# Reading an antibody interface with SirA, swap by swap

The target, sporulation inhibitor of replication protein SirA: MRHYQLFLLEEDVAQHYFGQESKLFHLFLERTMASPEQKQIIDLQIEYISKPMPGLLLQQKMMAAFSNLSSYKVNKHIHVLDLAQPESCAELLIHKKHLSLTSTGEIEAETMFFEVLRKIDPCFFAINFETHRFGWLNPIKQVKFV

The starting antibody Fv, with heavy-chain and light-chain variable domains: VH: QVQLQESGPGLVKPSETLSLTCTVSGGSISRGKYWWGWIRQPPGKGLEWIGSINYNGNTLYNPSLKSRVTISVDTSKNQFSLKMNSMTAADTAVYYCAREDSDDDYDFLYDLNTWLHYWGQGTLVTVSS VL: QSALTQPPSVSGAPGQRVAISCTGSSANIGGGFYVHWYQQLPRTAPKLLIYGKDKRPSGVPDRFSGSQSGTSASLVITGLQPEDEADYFCQSYDLQGDRIVFGTGTKVTVL

Backbone model:
């Protein structure tokens, strides 16, 4: 079973942390273990670097991409792809400030969700806290020419 | 079998820029499964990770070196490169390139539990005034 | 400068068992980051010996084994052979420094 959290960050933040994305991972990981006082401070830092989550747009894009598939089900903010061949199941929850994605089996179902998300915004930052994996759904291009 | 070979100058003057290239054979950078790293080892001392890159040019750097390091990739030549500015005597070391393996097949994720499966033979870089 | 701590040297006679410790902190090994091990023969590149705490790549003899618990890891060599005389490095990720870190290294001497 794989658990991902996705955060939507500002473009200038993505440029600032280019090549230093482990610092972003560290910030989010620290929040999970922080005291209530430290969580308040970390939450302000996260809010400062984040864009508003476009929940209605995400809802519409997921339904537009998948509503004609028998493997797709939606209930409020919960979207499920359940594939039989290969066996692959993923559940996407749209929260106010982040997305939660849980998956089992092969990677096809979760990849389908990732493909929709990366077309909406280049600055989705995905984290698996349990396996210490992170990255941008789209590569951040750094321009160095003057 | 995958092989890695470092190339570049063995002698660099203080304050100048080091430029090294790693040529990959027996495998392809453009497959997107692996990350590719630079590691250095001062003579008689331990190992220090410099940074890593994937085929798309995503990078991760050692924070202590980031301000003067650039790693780049050229998939058409099956090569990746290290550029390190403002060299000093403390940067004298053997420089290795390596392939980073993980259990993950995603090309957009970095796995912090990576291991360095294949190493180049290393190239000694001496910084001498 | 937060390296993983290893004993500077260990020694054993041929056929004996030696163990090499790799001691970290809650910011690396204790945070659930796996330890990997490398063997470095004199004037050669490191060679992967153990990955993912306890897995051996193809071609590594089963007399090499790894384990990890708490903030520490261990490499065990049983049936010590003359060709095992080398430097051994552990490697993990350090959350405090936001970097891959290596151990201080252990020289194994075969008596």
């Amino acid at each position: 079973m794989r658990h991902y959290q996705l955060f939507l960050l500002e473009e200038d933040v993505a440029q600032h942390y280019f090549g230093q994305e482990s610092k972003l991972f560290h910030l989010f990981l620290e929040r999970t273990m922080a005291s209530p006082e430290q969580k308040q401070i970390i939450d302000l830092q996260i809010e400062y670097i984040s864009k508003p989550m476009p929940g209605l747009l995400l809802q519409q894009k997921m339904m537009a991409a998948f509503s004609n598939l028998s493997s797709y089900k939606v209930n409020k903010h919960i979207h499920v792809l359940d594939l039989a061949q290969p066996e692959s199941c993923a559940e996407l929850l749209i929260h106010k400030k982040h997305l939660s994605l849980t998956s089992t089996g092969e990677i096809e179902a979760e990849t389908m969700f990732f493909e929709v998300l990366r077309k909406i915004d280049p600055c989705f930052f995905a984290i698996n806290f349990e396996t210490h994996r992170f990255g941008w759904l789209n590569p951040i291009k750094q321009v160095k020419f003057v | 079998q995958v092989q890695l070979q470092e190339s570049g100058p063995g002698l660099v003057k203080p304050s100048e820029t080091l430029s090294l290239t790693c040529t990959v054979s027996g495998g392809s950078i453009s497959r997107g499964k692996y990350w590719w790293g630079w590691i250095r080892q001062p003579p008689g001392k331990g190992l220090e990770w410099i940074g890593s890159i994937n085929y798309n040019g995503n990078t991760l750097y050692n924070p202590s070196l980031k301000s003067r390091v650039t790693i780049s990739v050229d998939t058409s030549k099956n090569q990746f490169s290290l550029k390190m500015n403002s060299m000093t005597a403390a940067d004298t070391a053997v420089y290795y390139c390596a392939r980073e393996d993980s259990d993950d097949d995603y090309d957009f994720l970095y796995d912090l539990n990576t291991w360095l499966h294949y190493w180049g033979q290393g190239t000694l870089v001496t910084v001498s005034s | 400068q937060s390296a993983l701590t290893q004993p500077p040297s260990v020694s054993g006679a041929p056929g004996q068992r030696v163990a090499i410790s790799c001691t970290g902190s809650s910011a690396n090994i204790g945070g659930g980051f796996y330890v990997h091990w490398y063997q470095q023969l004199p004037r050669t590149a490191p060679k992967l010996l153990i990955y993912g705490k306890d897995k051996r790549p193809s071609g590594v003899p089963d007399r090499f084994s790894g384990s990890q618990s708490g903030t520490s890891a261990s490499l065990v060599i049983t049936g010590l052979q003359p060709e095992d005389e080398a430097d051994y490095f552990c490697q993990s990720y350090d959350l405090q420094g936001d970097r891959i870190v290596f151990g201080t290294g252990t020289k194994v001497t075969v008596l």

The site spans target helices (including E21, F25, H26, I107 and F114), strands (including H132 through W136) and nearby loops. Numbering runs sequentially along each chain, with no antibody scheme applied. Every structure and every verdict on binding here comes from computation, not measurement. Each variant is compared with the working design, the best one so far.

## Heavy-chain D104E with light-chain Y93F/L95A

Heavy-chain D104 forms a salt bridge with target R133. Light-chain Y93 grazes target S22, while light-chain L95 rests against target F25, H26 and L29, its backbone hydrogen-bonding to H26. What happens when all three change?

Result: Predicted affinity decreases sharply, and the model cannot place the antibody reliably. Alanine may leave a hydrophobic gap, but the swaps cannot be judged separately.

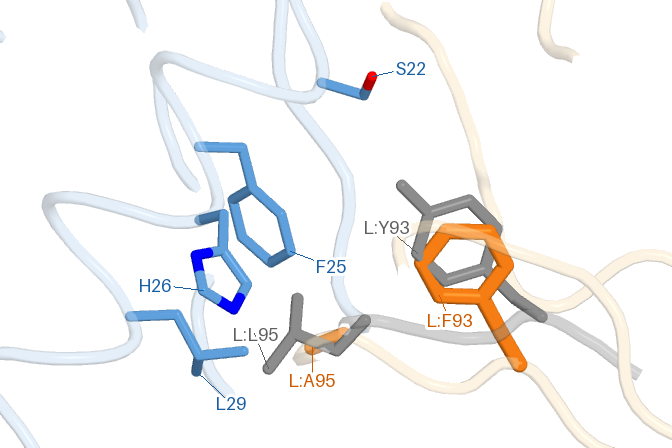
Light-chain L95A and Y93F near target S22, F25, H26 and L29, with old side chains gray, new ones orange and target residues blue. In every panel, a dashed line is a polar contact in that particular model; a bond that most other predictions lack is treated as absent in the text.

## Heavy-chain F108T with light-chain F33G/D98Y

Heavy-chain F108 lies against target F114, W136 and L137, and light-chain F33 against target H132. Light-chain D98 pairs with target K23 and hydrogen-bonds to H26. How does trading two rings for a new one elsewhere fare?

Result: The trio is predicted to destabilize the complex severely, leaving no dependable pose. Lost aromatic surface and lost charge are both plausible causes.

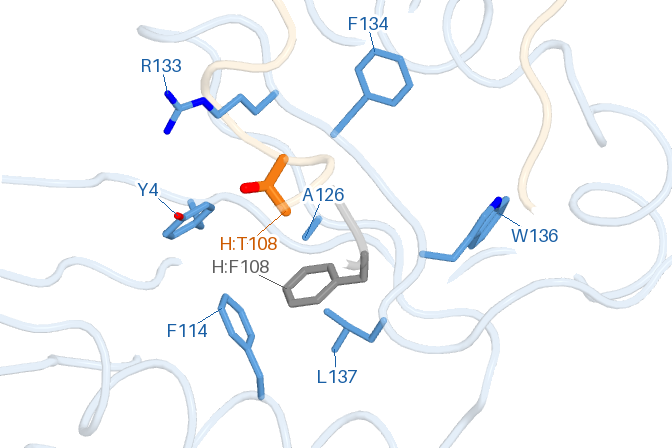
Heavy-chain F108T, overlaid on the earlier pose, near target F114, W136 and L137.

## Heavy-chain Y110D

Heavy-chain Y110 sits against target F134, and their backbones share a hydrogen bond. Does the side chain matter when the hydrogen bond comes from the backbone?

Result: Predicted binding is greatly reduced, with no trustworthy pose. Aspartate has the same backbone groups, so the likely problem is putting a small, charged side chain beside a nonpolar ring.

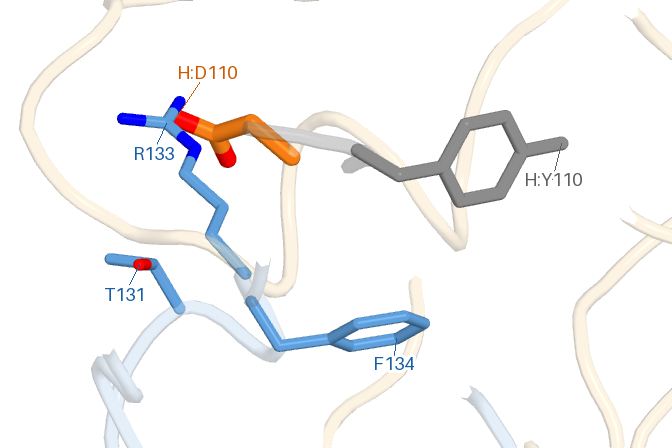
Heavy-chain Y110D, overlaid on the earlier pose, near target T131, R133 and F134.

## Heavy-chain D103E

Heavy-chain D103 only brushes target R133. What does an extra methylene do when the charge stays the same?

Result: It is predicted to diminish binding drastically, and the docking becomes uncertain. So faint a contact does not explain this; the aspartate may help shape CDR-H3.

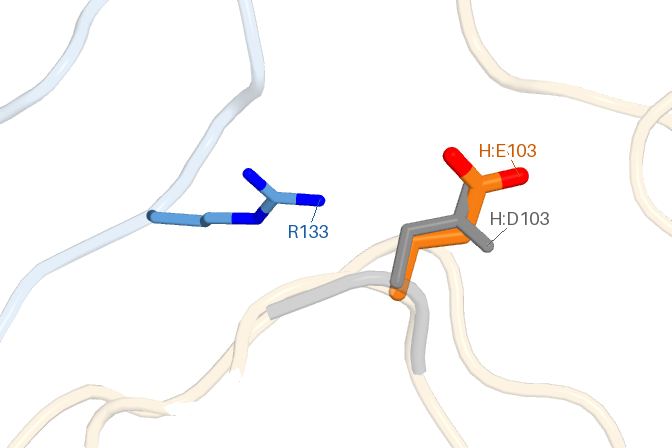
Heavy-chain D103E beside target R133.

## Heavy-chain D111Y

Heavy-chain D111 lies along target R133 and forms a salt bridge with it. Arginine can also stack on aromatic rings, so can tyrosine serve here?

Result: Predicted affinity falls steeply, and no reliable arrangement emerges. The site probably needs the negative charge, the compact size or both.

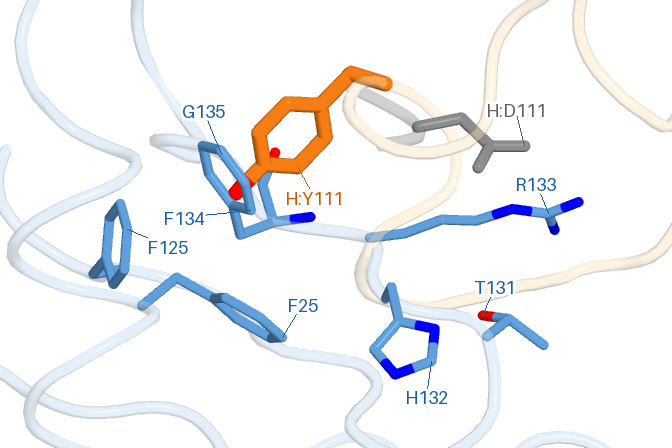
Heavy-chain D111Y, overlaid on the earlier pose, near target H132, R133 and F134.

## Light-chain D98S

Light-chain D98 makes a salt bridge with target K23 and a hydrogen bond with H26. How does a small, neutral hydrogen-bonding residue compare?

Result: Serine is predicted to destabilize the complex greatly, and the pose is left in doubt. A hydroxyl seems a poor substitute for the carboxylate's reach and charge. The earlier variant containing light-chain D98Y fits this reading.

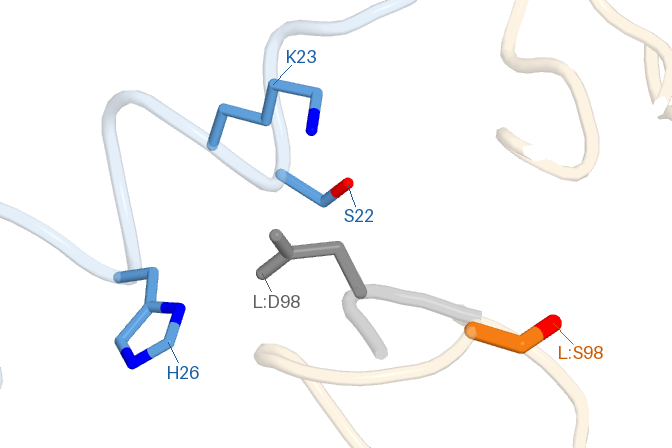
Light-chain D98S, overlaid on the earlier pose, near target S22, K23 and H26.

## Heavy-chain Y61W/F108E with light-chain Q96R

Heavy-chain Y61 touches target G19, and its backbone hydrogen-bonds to G19 and Q20. Heavy-chain F108 covers target F114, W136 and L137, while light-chain Q96 skims target H26. What do a larger ring and two new charges bring?

Result: Predicted binding is much reduced, without a credible pose. Glutamate on a hydrophobic patch is a natural suspect, though either companion swap could contribute.

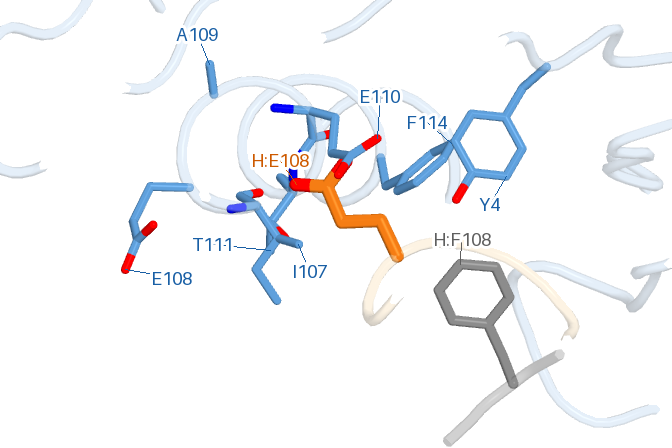
Heavy-chain F108E, overlaid on the earlier pose, near target I107, E110, T111 and F114.

## Heavy-chain N56R/N58R/L60K

In CDR-H2, heavy-chain N56 and N58 touch target P139, and heavy-chain L60 contacts target Q20, E21, S22 and F134. What follows if all three become positively charged?

Result: The combination is predicted to boost binding and becomes the working design. Heavy-chain R58 forms a salt bridge with target E21, while heavy-chain R56 and K60 find no lasting partner in this model.

Elsewhere, heavy-chain Y110 gains contact and a hydrogen bond with target E21, and heavy-chain L109 reaches target G135. Heavy-chain Y61 lets go of target G19, and heavy-chain K66 of target Q20. Complementing the charge of E21 probably helps, but the credit belongs to the set.

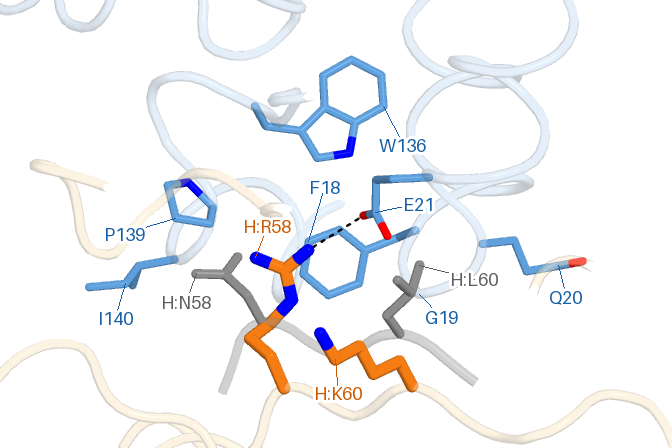
Heavy-chain L60K and N58R near target F18, Q20, E21 and P139.

## Heavy-chain L112Y

Heavy-chain L112 nestles among target F25, H132 and F134, with a hydrogen bond between its backbone and that of H132. How does another ring suit these aromatic neighbors?

Result: Predicted affinity decreases by a wide margin, and the antibody's position is unresolved. Tyrosine is probably too long and rigid for a space that accommodates leucine.

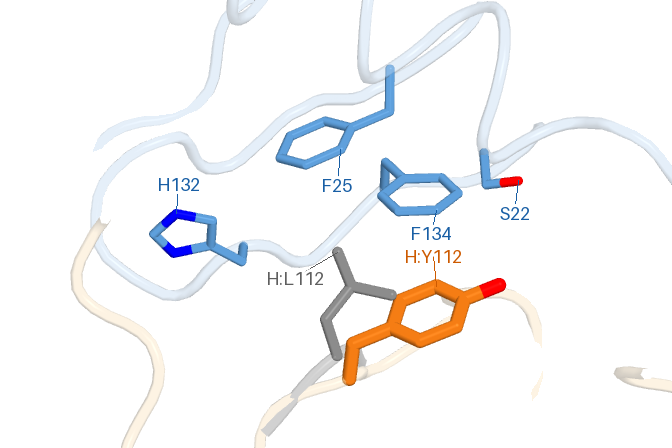
Heavy-chain L112Y near target S22, F25, H132 and F134.

## Light-chain I100R

Light-chain I100, in CDR-L3, has no persistent contact with the target. Does arginine at such a position make a difference?

Result: Predicted binding is improved, and the swap is carried forward. The arginine does not engage the target either, although heavy-chain L109 now touches target R133. The contacts offer no clear explanation; an indirect effect on the loops is possible.

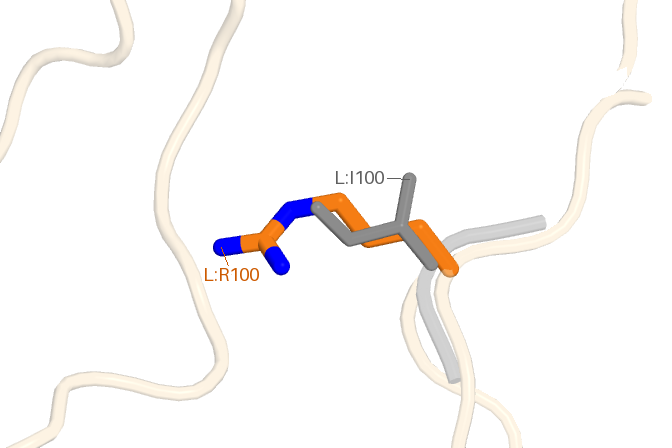
Light-chain I100R, with no target residue close enough to be drawn.

## Heavy-chain D104N

Heavy-chain D104 still holds its salt bridge with target R133. What if the shape stays and the charge goes?

Result: Asparagine is predicted to stabilize the complex and joins the working design. It stays against target R133 without the salt bridge. Heavy-chain Y106 gains contact with target T111, while heavy-chain Y110 loses its hold on target E21.

With heavy-chain D111 already pairing with that arginine, this charge may be redundant, and removing it may ease repulsion within an acidic loop.

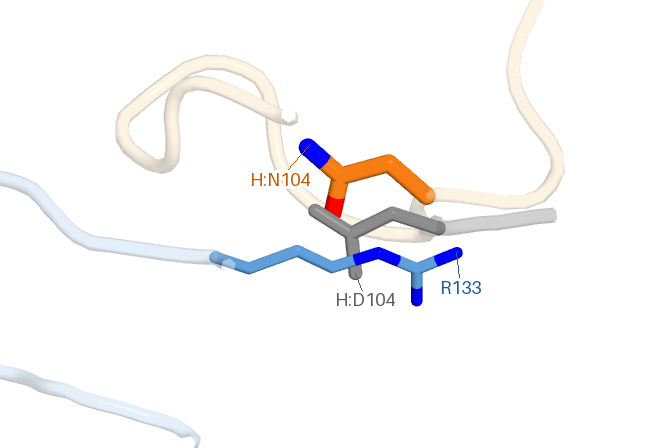
Heavy-chain D104N beside target R133.

## Heavy-chain D111Y on the updated design

Heavy-chain D111 remains salt-bridged to target R133, but the design around it has changed. How does tyrosine fare in this setting?

Result: Once again, predicted binding is greatly reduced and no dependable pose is found. The two acids evidently differ: heavy-chain position 104 can be neutral, while position 111 seems to need something aspartate provides.

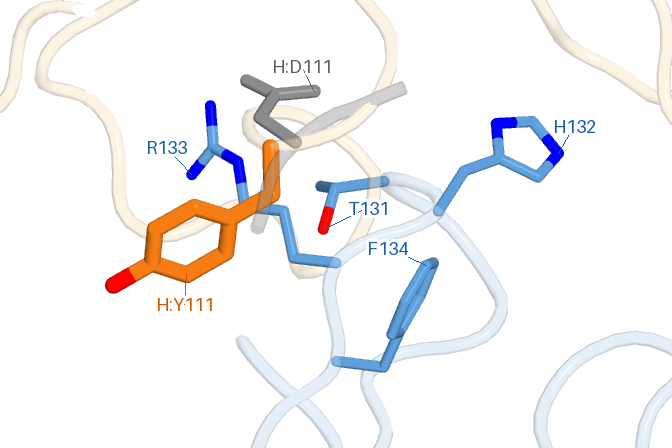
Heavy-chain D111Y, overlaid on the earlier pose, near target T131, H132, R133 and F134.

## Light-chain G97L

Light-chain G97 makes no regular contact with the target. What comes of giving it a hydrophobic side chain?

Result: Predicted binding is essentially unchanged, so the glycine stays. Leucine finds no target partner, which likely explains the indifference. Heavy-chain Y110 regains contact with target E21, to no evident benefit.

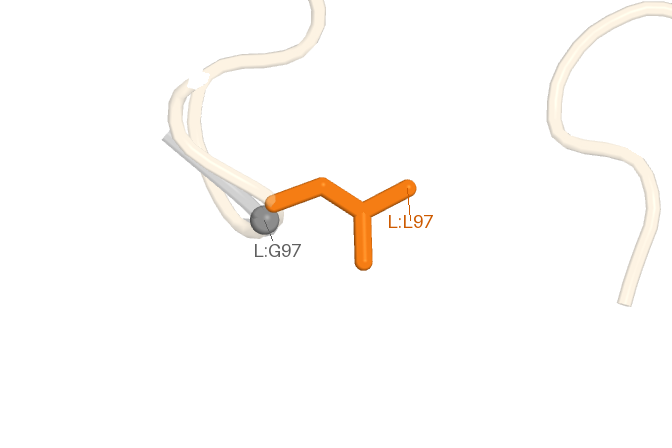
Light-chain G97L, with no target residue close enough to be drawn.

## Heavy-chain Y106M/L112Y with light-chain L95S

Heavy-chain Y106 lies across target I107, E110, T111 and F114, hydrogen-bonding to E110 and T111. Heavy-chain L112 sits among target F25, H132 and F134, and light-chain L95 now touches target H26 and L29. How does the interface respond to changes at all three spots?

Result: The variant is predicted to diminish binding heavily, and the pose shifts. Heavy-chain M106 keeps target I107, E110 and F114 but makes no hydrogen bonds. Heavy-chain Y112 retains only target F134, and light-chain S95 only target H26. Heavy-chain R58 also parts from target F18 and E21, and heavy-chain N113 loses a hydrogen bond to target H132.

Heavy-chain L112Y was very costly alone, so the other swaps' share is unknown.

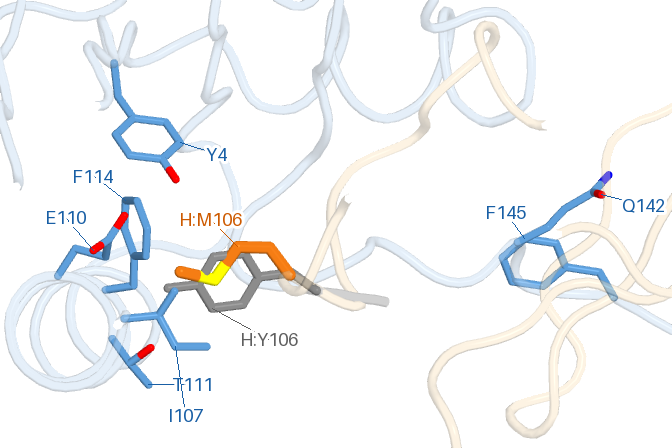
Heavy-chain Y106M near target I107, E110, T111 and F114.

## Heavy-chain G32K

Heavy-chain G32, in CDR-H1, has no sustained target contact. What does a positive charge do here?

Result: Predicted affinity holds about level, and the swap is not kept. The lysine engages nothing on the target, suggesting that added charge is not useful just anywhere.

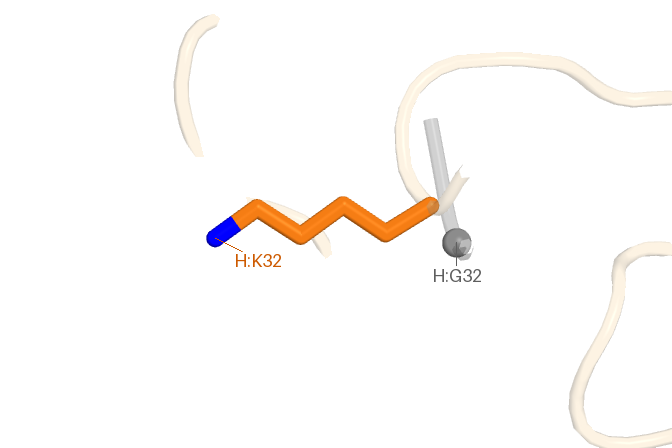
Heavy-chain G32K, with no target residue close enough to be drawn.

## Light-chain G32N

Light-chain G32 makes only glancing contact with target H132. How does an amide side chain affect matters?

Result: There is little change in predicted binding, and the working design stands. Asparagine meets target H132 just as faintly, so the position appears peripheral.

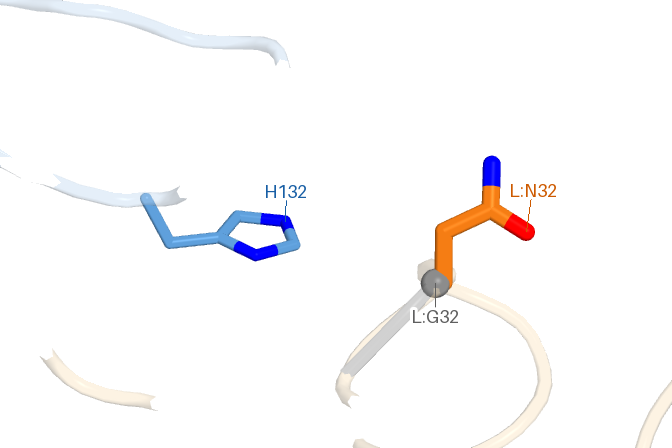
Light-chain G32N beside target H132.

## Heavy-chain F108L/Y110W/N113T

Heavy-chain F108 covers target F114, W136 and L137, and heavy-chain Y110 lies along target F134. Heavy-chain N113 hydrogen-bonds to target H132 and the backbone of T131. What if each keeps its broad chemical character but changes shape?

Result: Together they are predicted to destabilize the complex severely, with no convincing pose. CDR-H3 may depend on precise shape, although no single swap can be blamed.

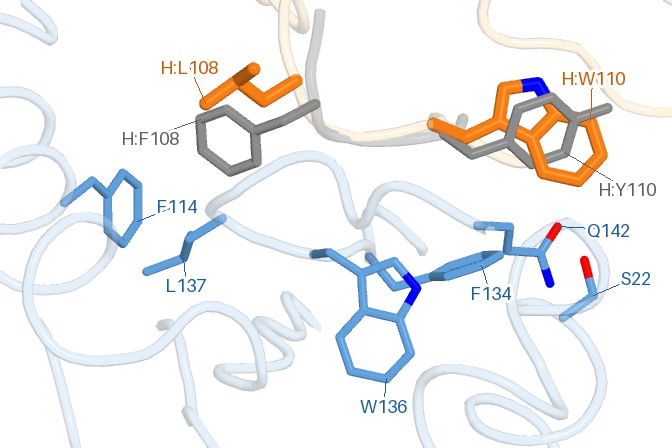
Heavy-chain F108L and Y110W near target F114, F134, W136 and L137.

## What SirA wants from a binder

The best design overall carries heavy-chain N56R/N58R/L60K/D104N and light-chain I100R: VH: QVQLQESGPGLVKPSETLSLTCTVSGGSISRGKYWWGWIRQPPGKGLEWIGSINYRGRTKYNPSLKSRVTISVDTSKNQFSLKMNSMTAADTAVYYCAREDSDNDYDFLYDLNTWLHYWGQGTLVTVSS VL: QSALTQPPSVSGAPGQRVAISCTGSSANIGGGFYVHWYQQLPRTAPKLLIYGKDKRPSGVPDRFSGSQSGTSASLVITGLQPEDEADYFCQSYDLQGDRRVFGTGTKVTVL

Its predicted binding is far better than that of the start, and its interface is modelled with confidence.

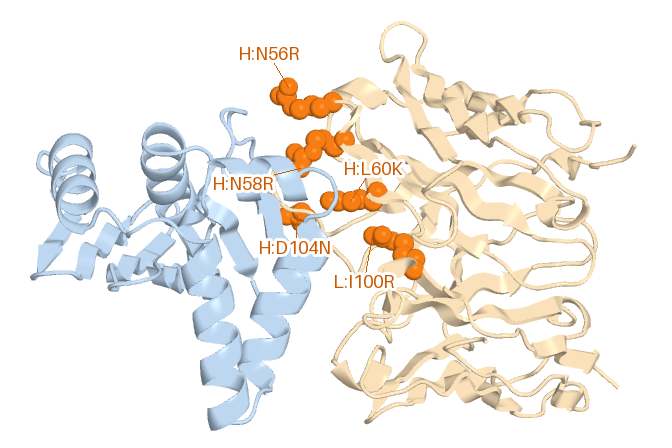
The whole final complex, with the target pale blue, the binder pale orange and side chains that differ from the start shown as orange spheres.

The predictions favor a CDR-H3 that follows the target strand from H132 to F134, secured by backbone hydrogen bonds from heavy-chain Y110 and L112. Single swaps support a ring at heavy-chain 110, a compact acid at 111 and a leucine-sized hydrophobe at 112. Heavy-chain 103 prefers aspartate to glutamate, while 104 does better as neutral asparagine.

The models also favor keeping heavy-chain Y106 on the target helix around E110, heavy-chain F108 on the hydrophobic patch at target F114 and W136, heavy-chain N113 by target T131 and light-chain L95 by target L29. That evidence is weaker, because these positions changed only in combinations.

At the edges, the predictions favor positive CDR-H2 residues facing target E21, which pairs with both heavy-chain R58 and K60 in the final model. They favor aspartate at light-chain 98, now hydrogen-bonded to target S22 and touching H26, and, for unclear reasons, arginine at light-chain 100. They argue against tyrosine at heavy-chain 111 or 112, aspartate at heavy-chain 110, and assuming that every salt bridge must be preserved.